The target is an alpha/beta hydrolase.

Target sequence: MTRSQGSDIMRVLFAHGFEGGPDGSKPTYMRDVLGWDVTSPVMSDLGWSIEDQTEVLLKLIDNGEYDLVIGSSMGGLAAANASGMREDLAFKMVLIAPAFGLYNSWENLTEEELDSWREEGIRRYSGFELEIDLGWDFMEAARRMSWPEIKHRTTIIHGSKDDVVPLEVSQRVSEGSDLVDLVVIDDGHRMKECLSQLADIASSLMSC

Starting minibinder: SAEAIAKRLLKALERNILSHGGKEPRAIRIGRDPFEDLSDALRKAGLMNEEELAIFRREFEELVERIKQ

In silico complex, binder last:
């Protein structure tokens, strides 16, 4: 059956950040406050690298129809990569503090630490509630996929006080593409101010 | 309405807490509290006034106490 004409419900694919999950405050707000139809996958289902996380999104956008793809931090970088690989699909994007430049900024490692990781092949990541071993392939993927070309109309929201992902990465991407607008807010990486602006940003994007 | 939004959010927050074994997620220790995030967004979007937010907070606190028992 073809899709009904005149559906008003926004269909959203949400990509959470590296230490996040599919049931956090952002998808909850979108679903239960804004009334959007949100698909929120576990981004680590295929592995932890940006290549693995991008593959999660590619499978979904190839097999579903979404009005809007929204990604946060590393999920934002995954969405941007998926955009570059699927220019013929008709979705728009909102990227929240997207982790462009991942290779150069991952844990602010020294050259010695990077060399050790490369030679040993594995490095322990100890995060908030996450204890995993990351193979060097994680950094190889990051090297290849840190600066994708965005092929869809996009608004980036980024905090001016972000001390995890510098605002400069989003400025670079926005200045390099006519498809990308940048909204700078007075916020840090946790983006406390972003939720209340999502409806307006999405409305502005969809009316183009 | 604010009341309908609060009801939906309380159900979502309950499911979130129960999926973590009834404990507060560690994300709160690094400055992200789902209840506070949602409350702040509701205030800033103009979807709840301060009286409605106070009711929402009270209901959430009651929910947490019920889960702890």
């Amino acid at each position: 059956m073809t899709r009904s004409q005149g559906s008003d419900i926004m269909r959203v694919l949400f990509a959470h950040g590296f230490e996040g999950g599919p049931d956090g405050s952002k998808p909850t707000y979108m679903r239960d406050v804004l009334g959007w139809d949100v698909t929120s996958p576990v981004m680590s289902d295929l592995g932890w690298s940006i290549e693995d996380q991008t593959e999660v999104l590619l499978k979904l956008i190839d097999n579903g129809e979404y009005d809007l793809v929204i990604g946060s931090s590393m999920g934002g970088l995954a969405a941007a990569n998926a955009s570059g690989m699927r220019e013929d699909l008709a979705f728009k994007m909102v990227l929240i503090a997207p982790a462009f430049g991942l290779y150069n900024s991952w844990e602010n490692l020294t050259e010695e630490e990077l060399d050790s990781w490369r030679e040993e092949g594995i490095r322990r990541y100890s995060g908030f509630e996450l204890e995993i071993d990351l193979g060097w392939d994680f950094m190889e993927a990051a090297r290849r996929m840190s600066w994708p070309e965005i092929k869809h109309r996009t608004t980036i929201i980024h905090g001016s006080k972000d001390d995890v992902v510098p605002l400069e990465v989003s400025q670079r991407v926005s200045e390099g593409s006519d498809l990308v607008d940048l909204v700078v807010i007075d916020d840090g990486h946790r983006m406390k101010e972003c939720l209340s602006q999502l409806a307006d940003i999405a409305s502005s994007l969809m009316s183009c | 309405s604010a009341e309908a939004i609060a009801k939906r959010l309380l159900k979502a927050l309950e499911r979130n807490i129960l999926s973590h074994g009834g404990k507060e997620p560690r994300a709160i220790r690094i400055g992200r509290d789902p209840f506070e995030d949602l409350s702040d967004a509701l205030r800033k979007a103009g979807l709840m006034n301060e009286e409605e937010l106070a009711i929402f907070r009270r209901e959430f606190e009651e929910l947490v106490e019920r889960i702890k028992q």

None of these binders has been made or assayed, so every structure and every effect on binding is a prediction.

We begin with Arg32Tyr, in the binder's second helix, and this swap is predicted to be helpful. The arginine lies against the target's Arg190 and Lys192, whereas the tyrosine finds no steady partner. Some contacts with the target's Asp23, Phe128 and Glu129 also go, so the benefit may come from taking a positive charge away from two others. This variant becomes the parent sequence, on which the next swap is made.

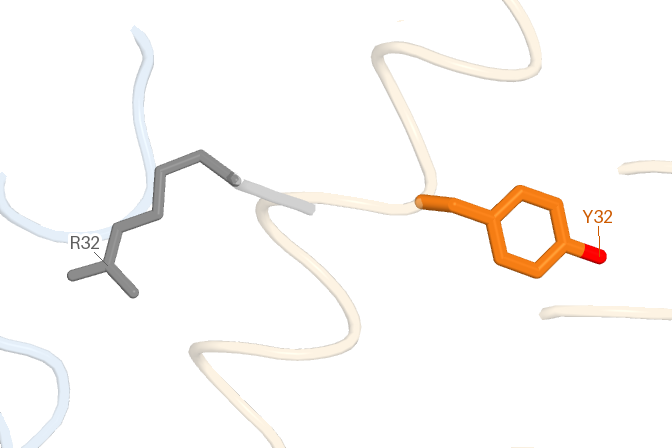
Arg32Tyr, with no target residue near enough to draw; close-ups show old side chains in gray, new ones in orange and target residues in blue. The close-ups each come from a single predicted structure, whose polar contacts are dashed; a bond that most other predictions lack is treated as absent in the text.

Round two tries Arg26Asn in the same helix, and the prediction is that it is harmful. Arg26 forms a salt bridge with the target's Glu129. Asparagine, shorter and uncharged, makes no lasting contact, which probably accounts for the setback. We keep the arginine.

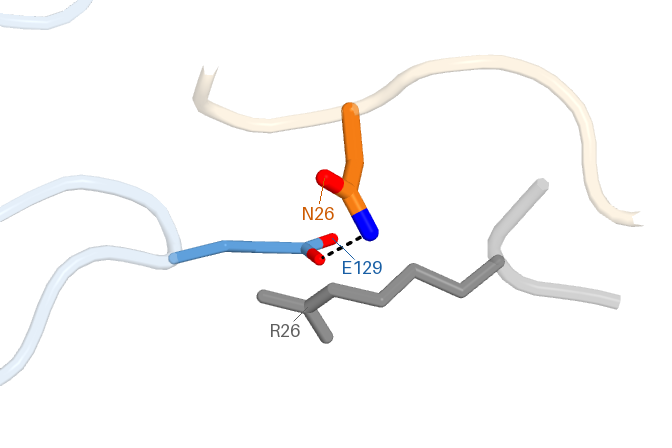
Arg26Asn beside the target's Glu129.

Next come Arg26Lys and Ala41His together, a pair predicted to be very harmful. The model can no longer place the binder reliably. Lysine keeps the charge that pairs with Glu129 but has less reach, while histidine adds bulk where Ala41 nestles against the target's Tyr29 and Leu195. Either could be responsible, and both are dropped.

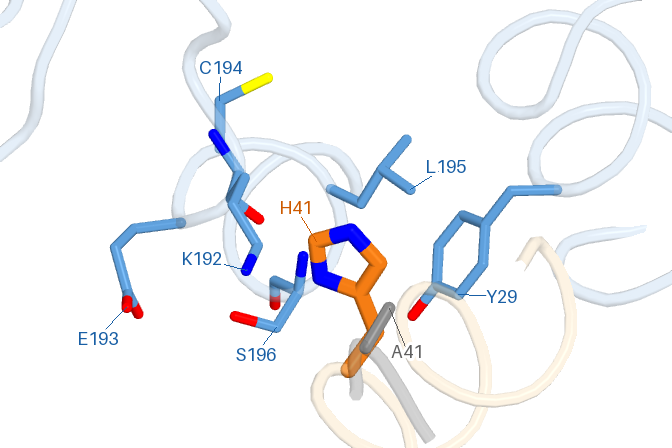
Ala41His, overlaid on the parent's pose near the target's Tyr29, Leu195 and Ser196.

In round four, Ile30Arg is predicted to be helpful. Neither side chain holds steadily to the target at this second-helix position, but the neighbors gain. The binder's Ile28 now meets the target's Glu129, its Arg29 meets Phe128, and its Gly31 backbone hydrogen-bonds to Arg190. The effect therefore looks indirect, perhaps a shift in how this stretch sits. Arg30 joins Tyr32 in the parent sequence.

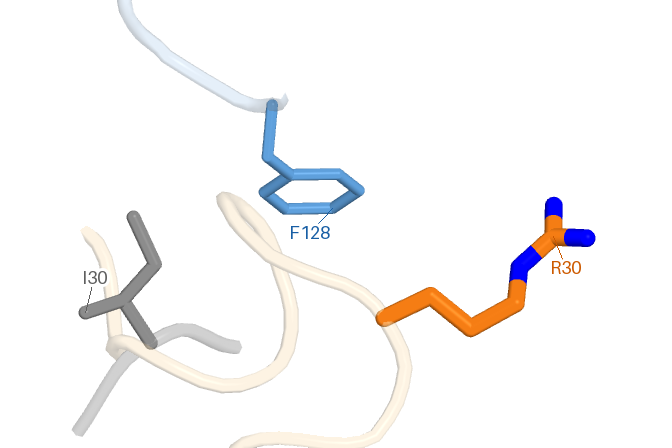
Ile30Arg near the target's Phe128.

Glu59Arg, in the binder's third helix, comes out as very harmful in the prediction. Glu59 has no regular contact with the target, yet with arginine there, no trustworthy bound arrangement emerges. The contacts do not explain this, though reversing a charge might disturb the binder's own fold. Glu59 stays.

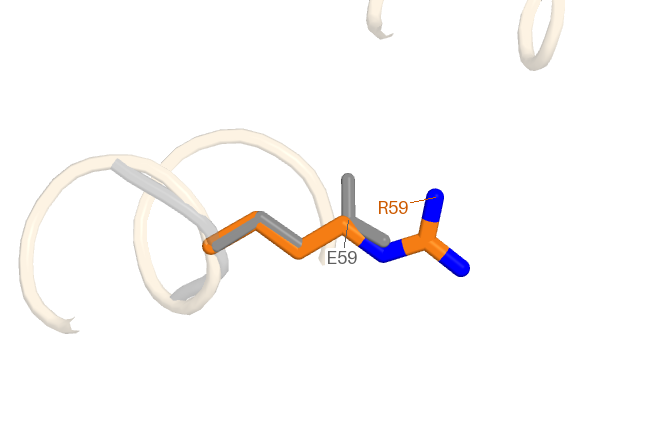
Glu59Arg, overlaid on the parent's pose, with no target residue within drawing range.

Round six combines Asn16Phe in the first helix with Leu42Val in the second, and together they are predicted to be harmless, though no improvement. Phenylalanine rests against the target's Asp23, which the asparagine only grazes in this parent. Valine keeps the leucine's hydrophobic contact with the target's Val33. Elsewhere, the binder picks up contacts with the target's Ser25 and Thr28 and gives up others with Lys192 and Ser196. The parent sequence is unchanged.

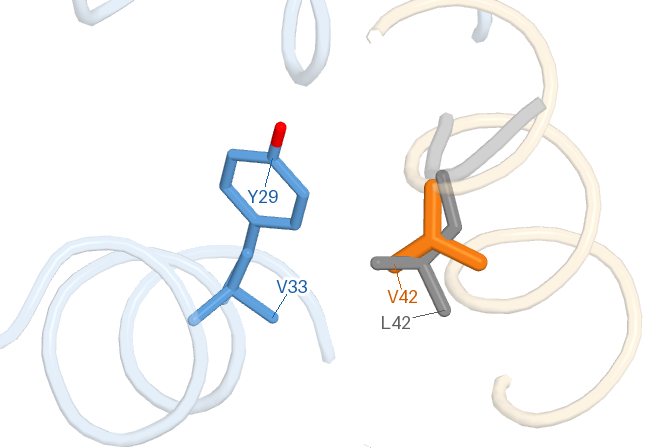
Leu42Val with the target's Tyr29 and Val33.

Then we have Arg30Glu, predicted to be neutral. The arginine has no fixed partner, the glutamate just brushes the target's Phe128, and the binder's Leu38 gains a contact with the target's Thr28. Since opposite charges do about equally well, the earlier gain at position 30 is unlikely to depend on positive charge. Arg30 remains.

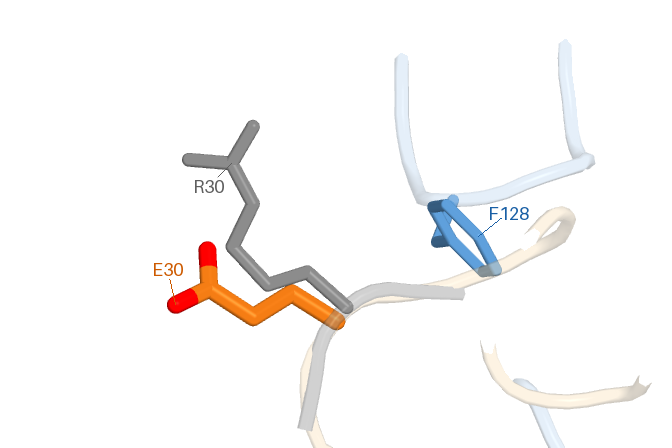
Arg30Glu near the target's Phe128.

For Ala45Phe, in round eight, the predicted effect is severely harmful. Ala45 sits in the second helix, only just reaching the target's Tyr29 and Ser196. With phenylalanine, the model finds no convincing way to seat the binder. A light contact need not mean spare room, and the ring is probably too large here. We stay with alanine.

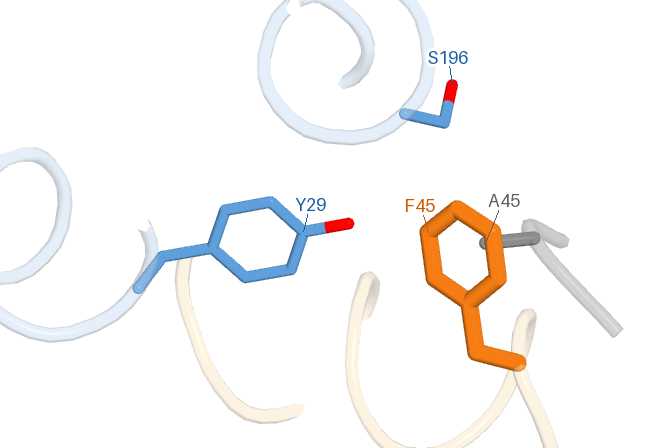
Ala45Phe with the target's Tyr29 and Ser196.

Round nine pairs Lys11Pro with Tyr32Arg, and the combination is predicted to be very harmful. Tyr32 lightly skims the target's Gly24, Ser25 and Arg190, while the restored arginine puts positive charge close to Arg190, consistent with our reading of round one. Position 11 has no stable target contact with either residue, but proline lacks a backbone amide hydrogen and could disrupt the first helix. We cannot separate the two effects, and neither swap is kept.

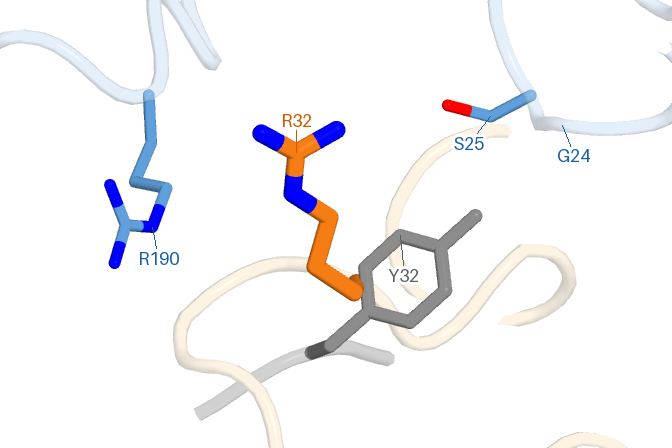
Tyr32Arg with the target's Gly24, Ser25 and Arg190.

Now take Asn16Phe alone, which is predicted to be harmful. The ring again turns a glancing contact with the target's Asp23 into a closer one, but a nonpolar group is a poor partner for a carboxylate. The binder's Ile28, Gly31 and Asp37 also lose their contacts with the target's Glu129, Arg190 and Lys192, respectively. Comparison with round six suggests that Leu42Val offsets this cost. Asn16 is retained.

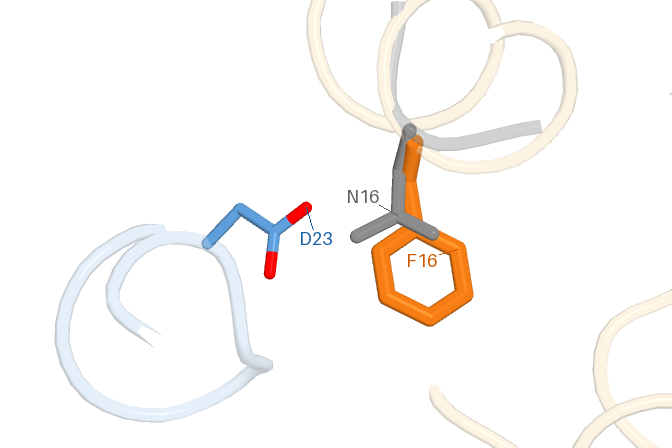
Asn16Phe beside the target's Asp23.

Round eleven brings Pro34Val with Leu42Val, both in the second helix, and the prediction calls them strongly helpful. Pro34 hardly reaches the target's Ser25, whereas valine fits against both Gly24 and Ser25. Val42 maintains the contact with the target's Val33. Around them, the binder's His20 gains a hydrogen bond to Asp23, and its Asp37 gains one to Ser25, although the same three contacts lost in round ten disappear again.

The binder seems to settle more closely around the target's Asp23 to Ser25, perhaps because valine frees the backbone from proline's constraint. Neither swap is tried alone, so the credit belongs to the pair, and both enter the parent sequence.

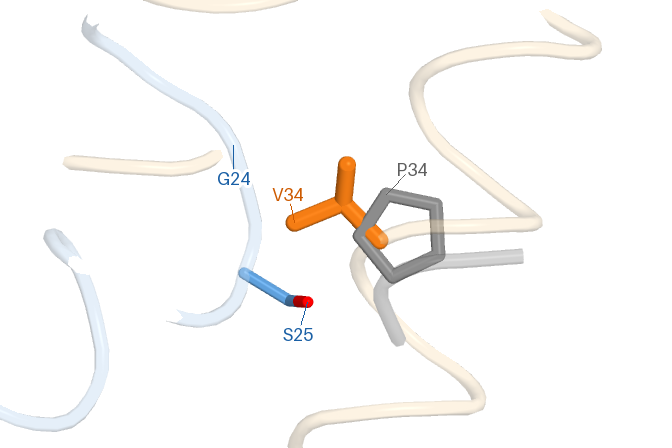
Pro34Val with the target's Gly24 and Ser25.

Ile5Leu, in the first helix, is predicted to be harmless. Isoleucine is at the edge of contact with the target's Val33, and leucine lies more fully against it. Trading one hydrophobic side chain for another of the same size brings no clear gain, so Ile5 stays.

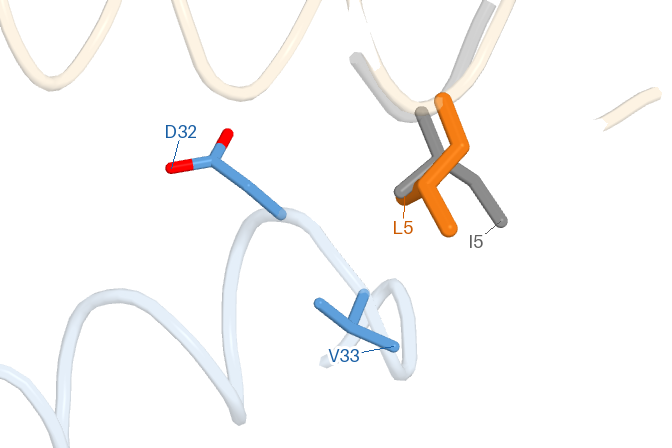
Ile5Leu near the target's Asp32 and Val33.

With Leu38Phe, in round thirteen, we get a swap predicted to be very harmful. Both side chains sit against the target's Ser25, Thr28 and Tyr29, so the local contacts look alike, and the binder's Ala45 even gains one with Ser196. But in the first helix, Asn16 and His20 lose their hydrogen bonds to the target's Asp23. The larger ring plausibly nudges the binder out of position, and we keep leucine.

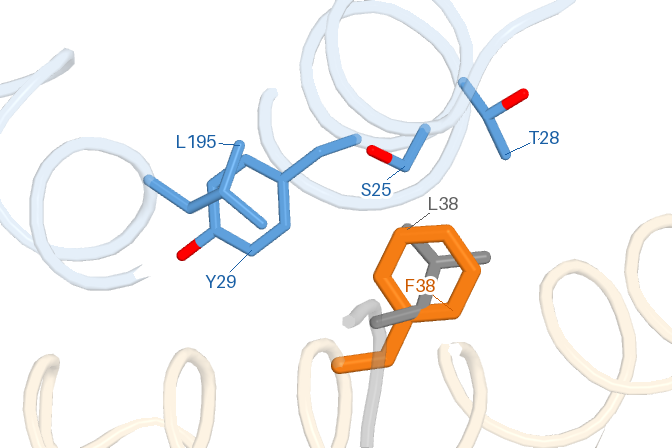
Leu38Phe among the target's Ser25, Thr28, Tyr29 and Leu195.

Round fourteen is Val42Ala, and its predicted effect is neutral. Alanine gives up valine's steady contact with the target's Val33, while the binder's Ala45 comes to rest on Ser196. That contact from position 42 thus appears dispensable in this parent. With nothing gained, Val42 remains.

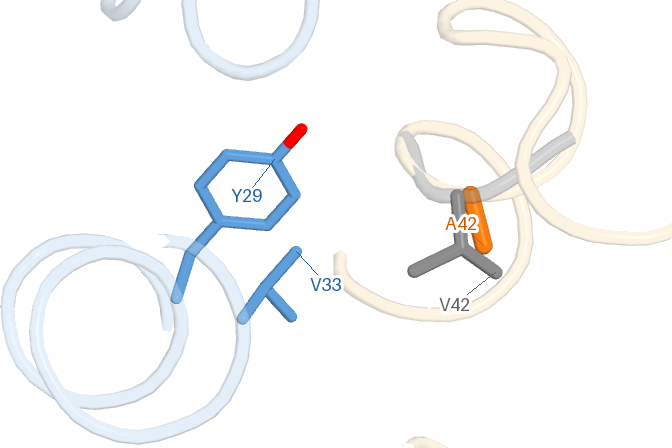
Val42Ala near the target's Tyr29 and Val33.

In round fifteen, Leu9Gln and Arg30Trp are jointly predicted to be very harmful. Leu9, in the first helix, makes a hydrophobic contact with the target's Val33, while polar glutamine only grazes Asp32 and Val33. Arg30 scarcely reaches the target's Glu129, but tryptophan lies against Asp23, and the binder's Asn16 loses a hydrogen bond to that aspartate. Weaker packing, crowding at Asp23, or both could be the cause. Neither swap is adopted.

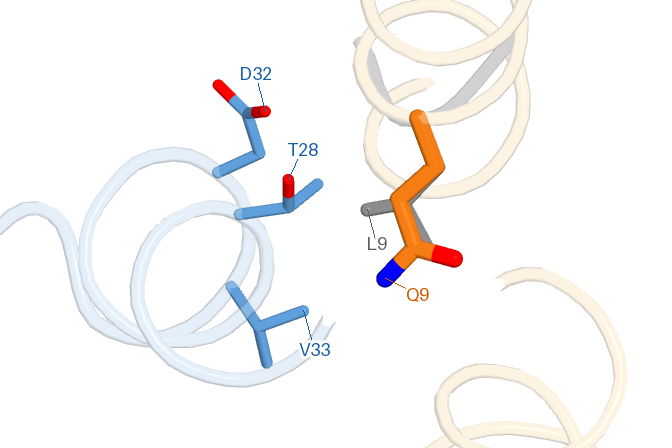
Leu9Gln near the target's Thr28, Asp32 and Val33.

The best design overall is therefore the one from round eleven, carrying Ile30Arg, Arg32Tyr, Pro34Val and Leu42Val. It is predicted to bind far better than the starting minibinder, and its interface is modelled with confidence.

Final sequence: SAEAIAKRLLKALERNILSHGGKEPRAIRRGYDVFEDLSDAVRKAGLMNEEELAIFRREFEELVERIKQ

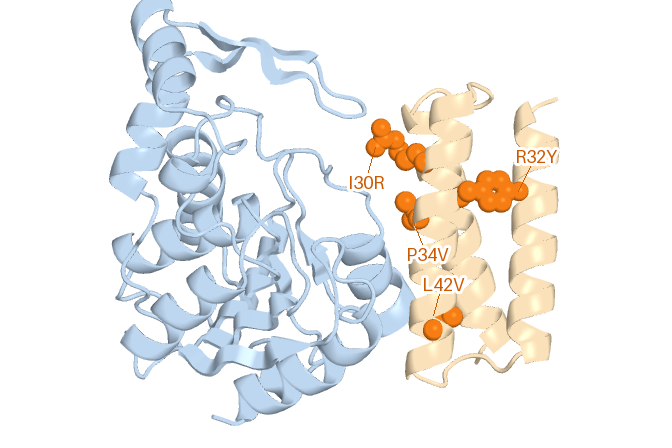
The whole final complex, with the target in pale blue, the binder in pale orange and the changed side chains as orange spheres.

So what does this target want? The predictions favor compact nonpolar side chains along its surface from Gly24 to Val33. On the binder, that means Val34 against Gly24 and Ser25, Leu38 against Ser25, Thr28 and Tyr29, Ala41 against Tyr29 and Leu195, and Leu9 against Val33. Position 42 can be valine or alanine, and position 45 does better small.

Polar groups surround that core. The binder's Asn16 and His20 hydrogen-bond to the target's Asp23, its Arg8 to the backbone of Asp32, and its Asp37 to Ser25. Asp37 and Lys44 form salt bridges with the target's Arg190 and Glu193, respectively. The binder's long Arg26 and Arg29 side chains lie on Glu129 and Phe128, while position 30 accepts either charge.

The predictions argue against phenylalanine at binder positions 16, 38 and 45, asparagine at 26, and arginine at 59 or at 32, where it faces the target's own positive charge. Lysine at 26, histidine at 41, proline at 11, glutamine at 9 and tryptophan at 30 are also suspect, though each is seen only alongside another swap.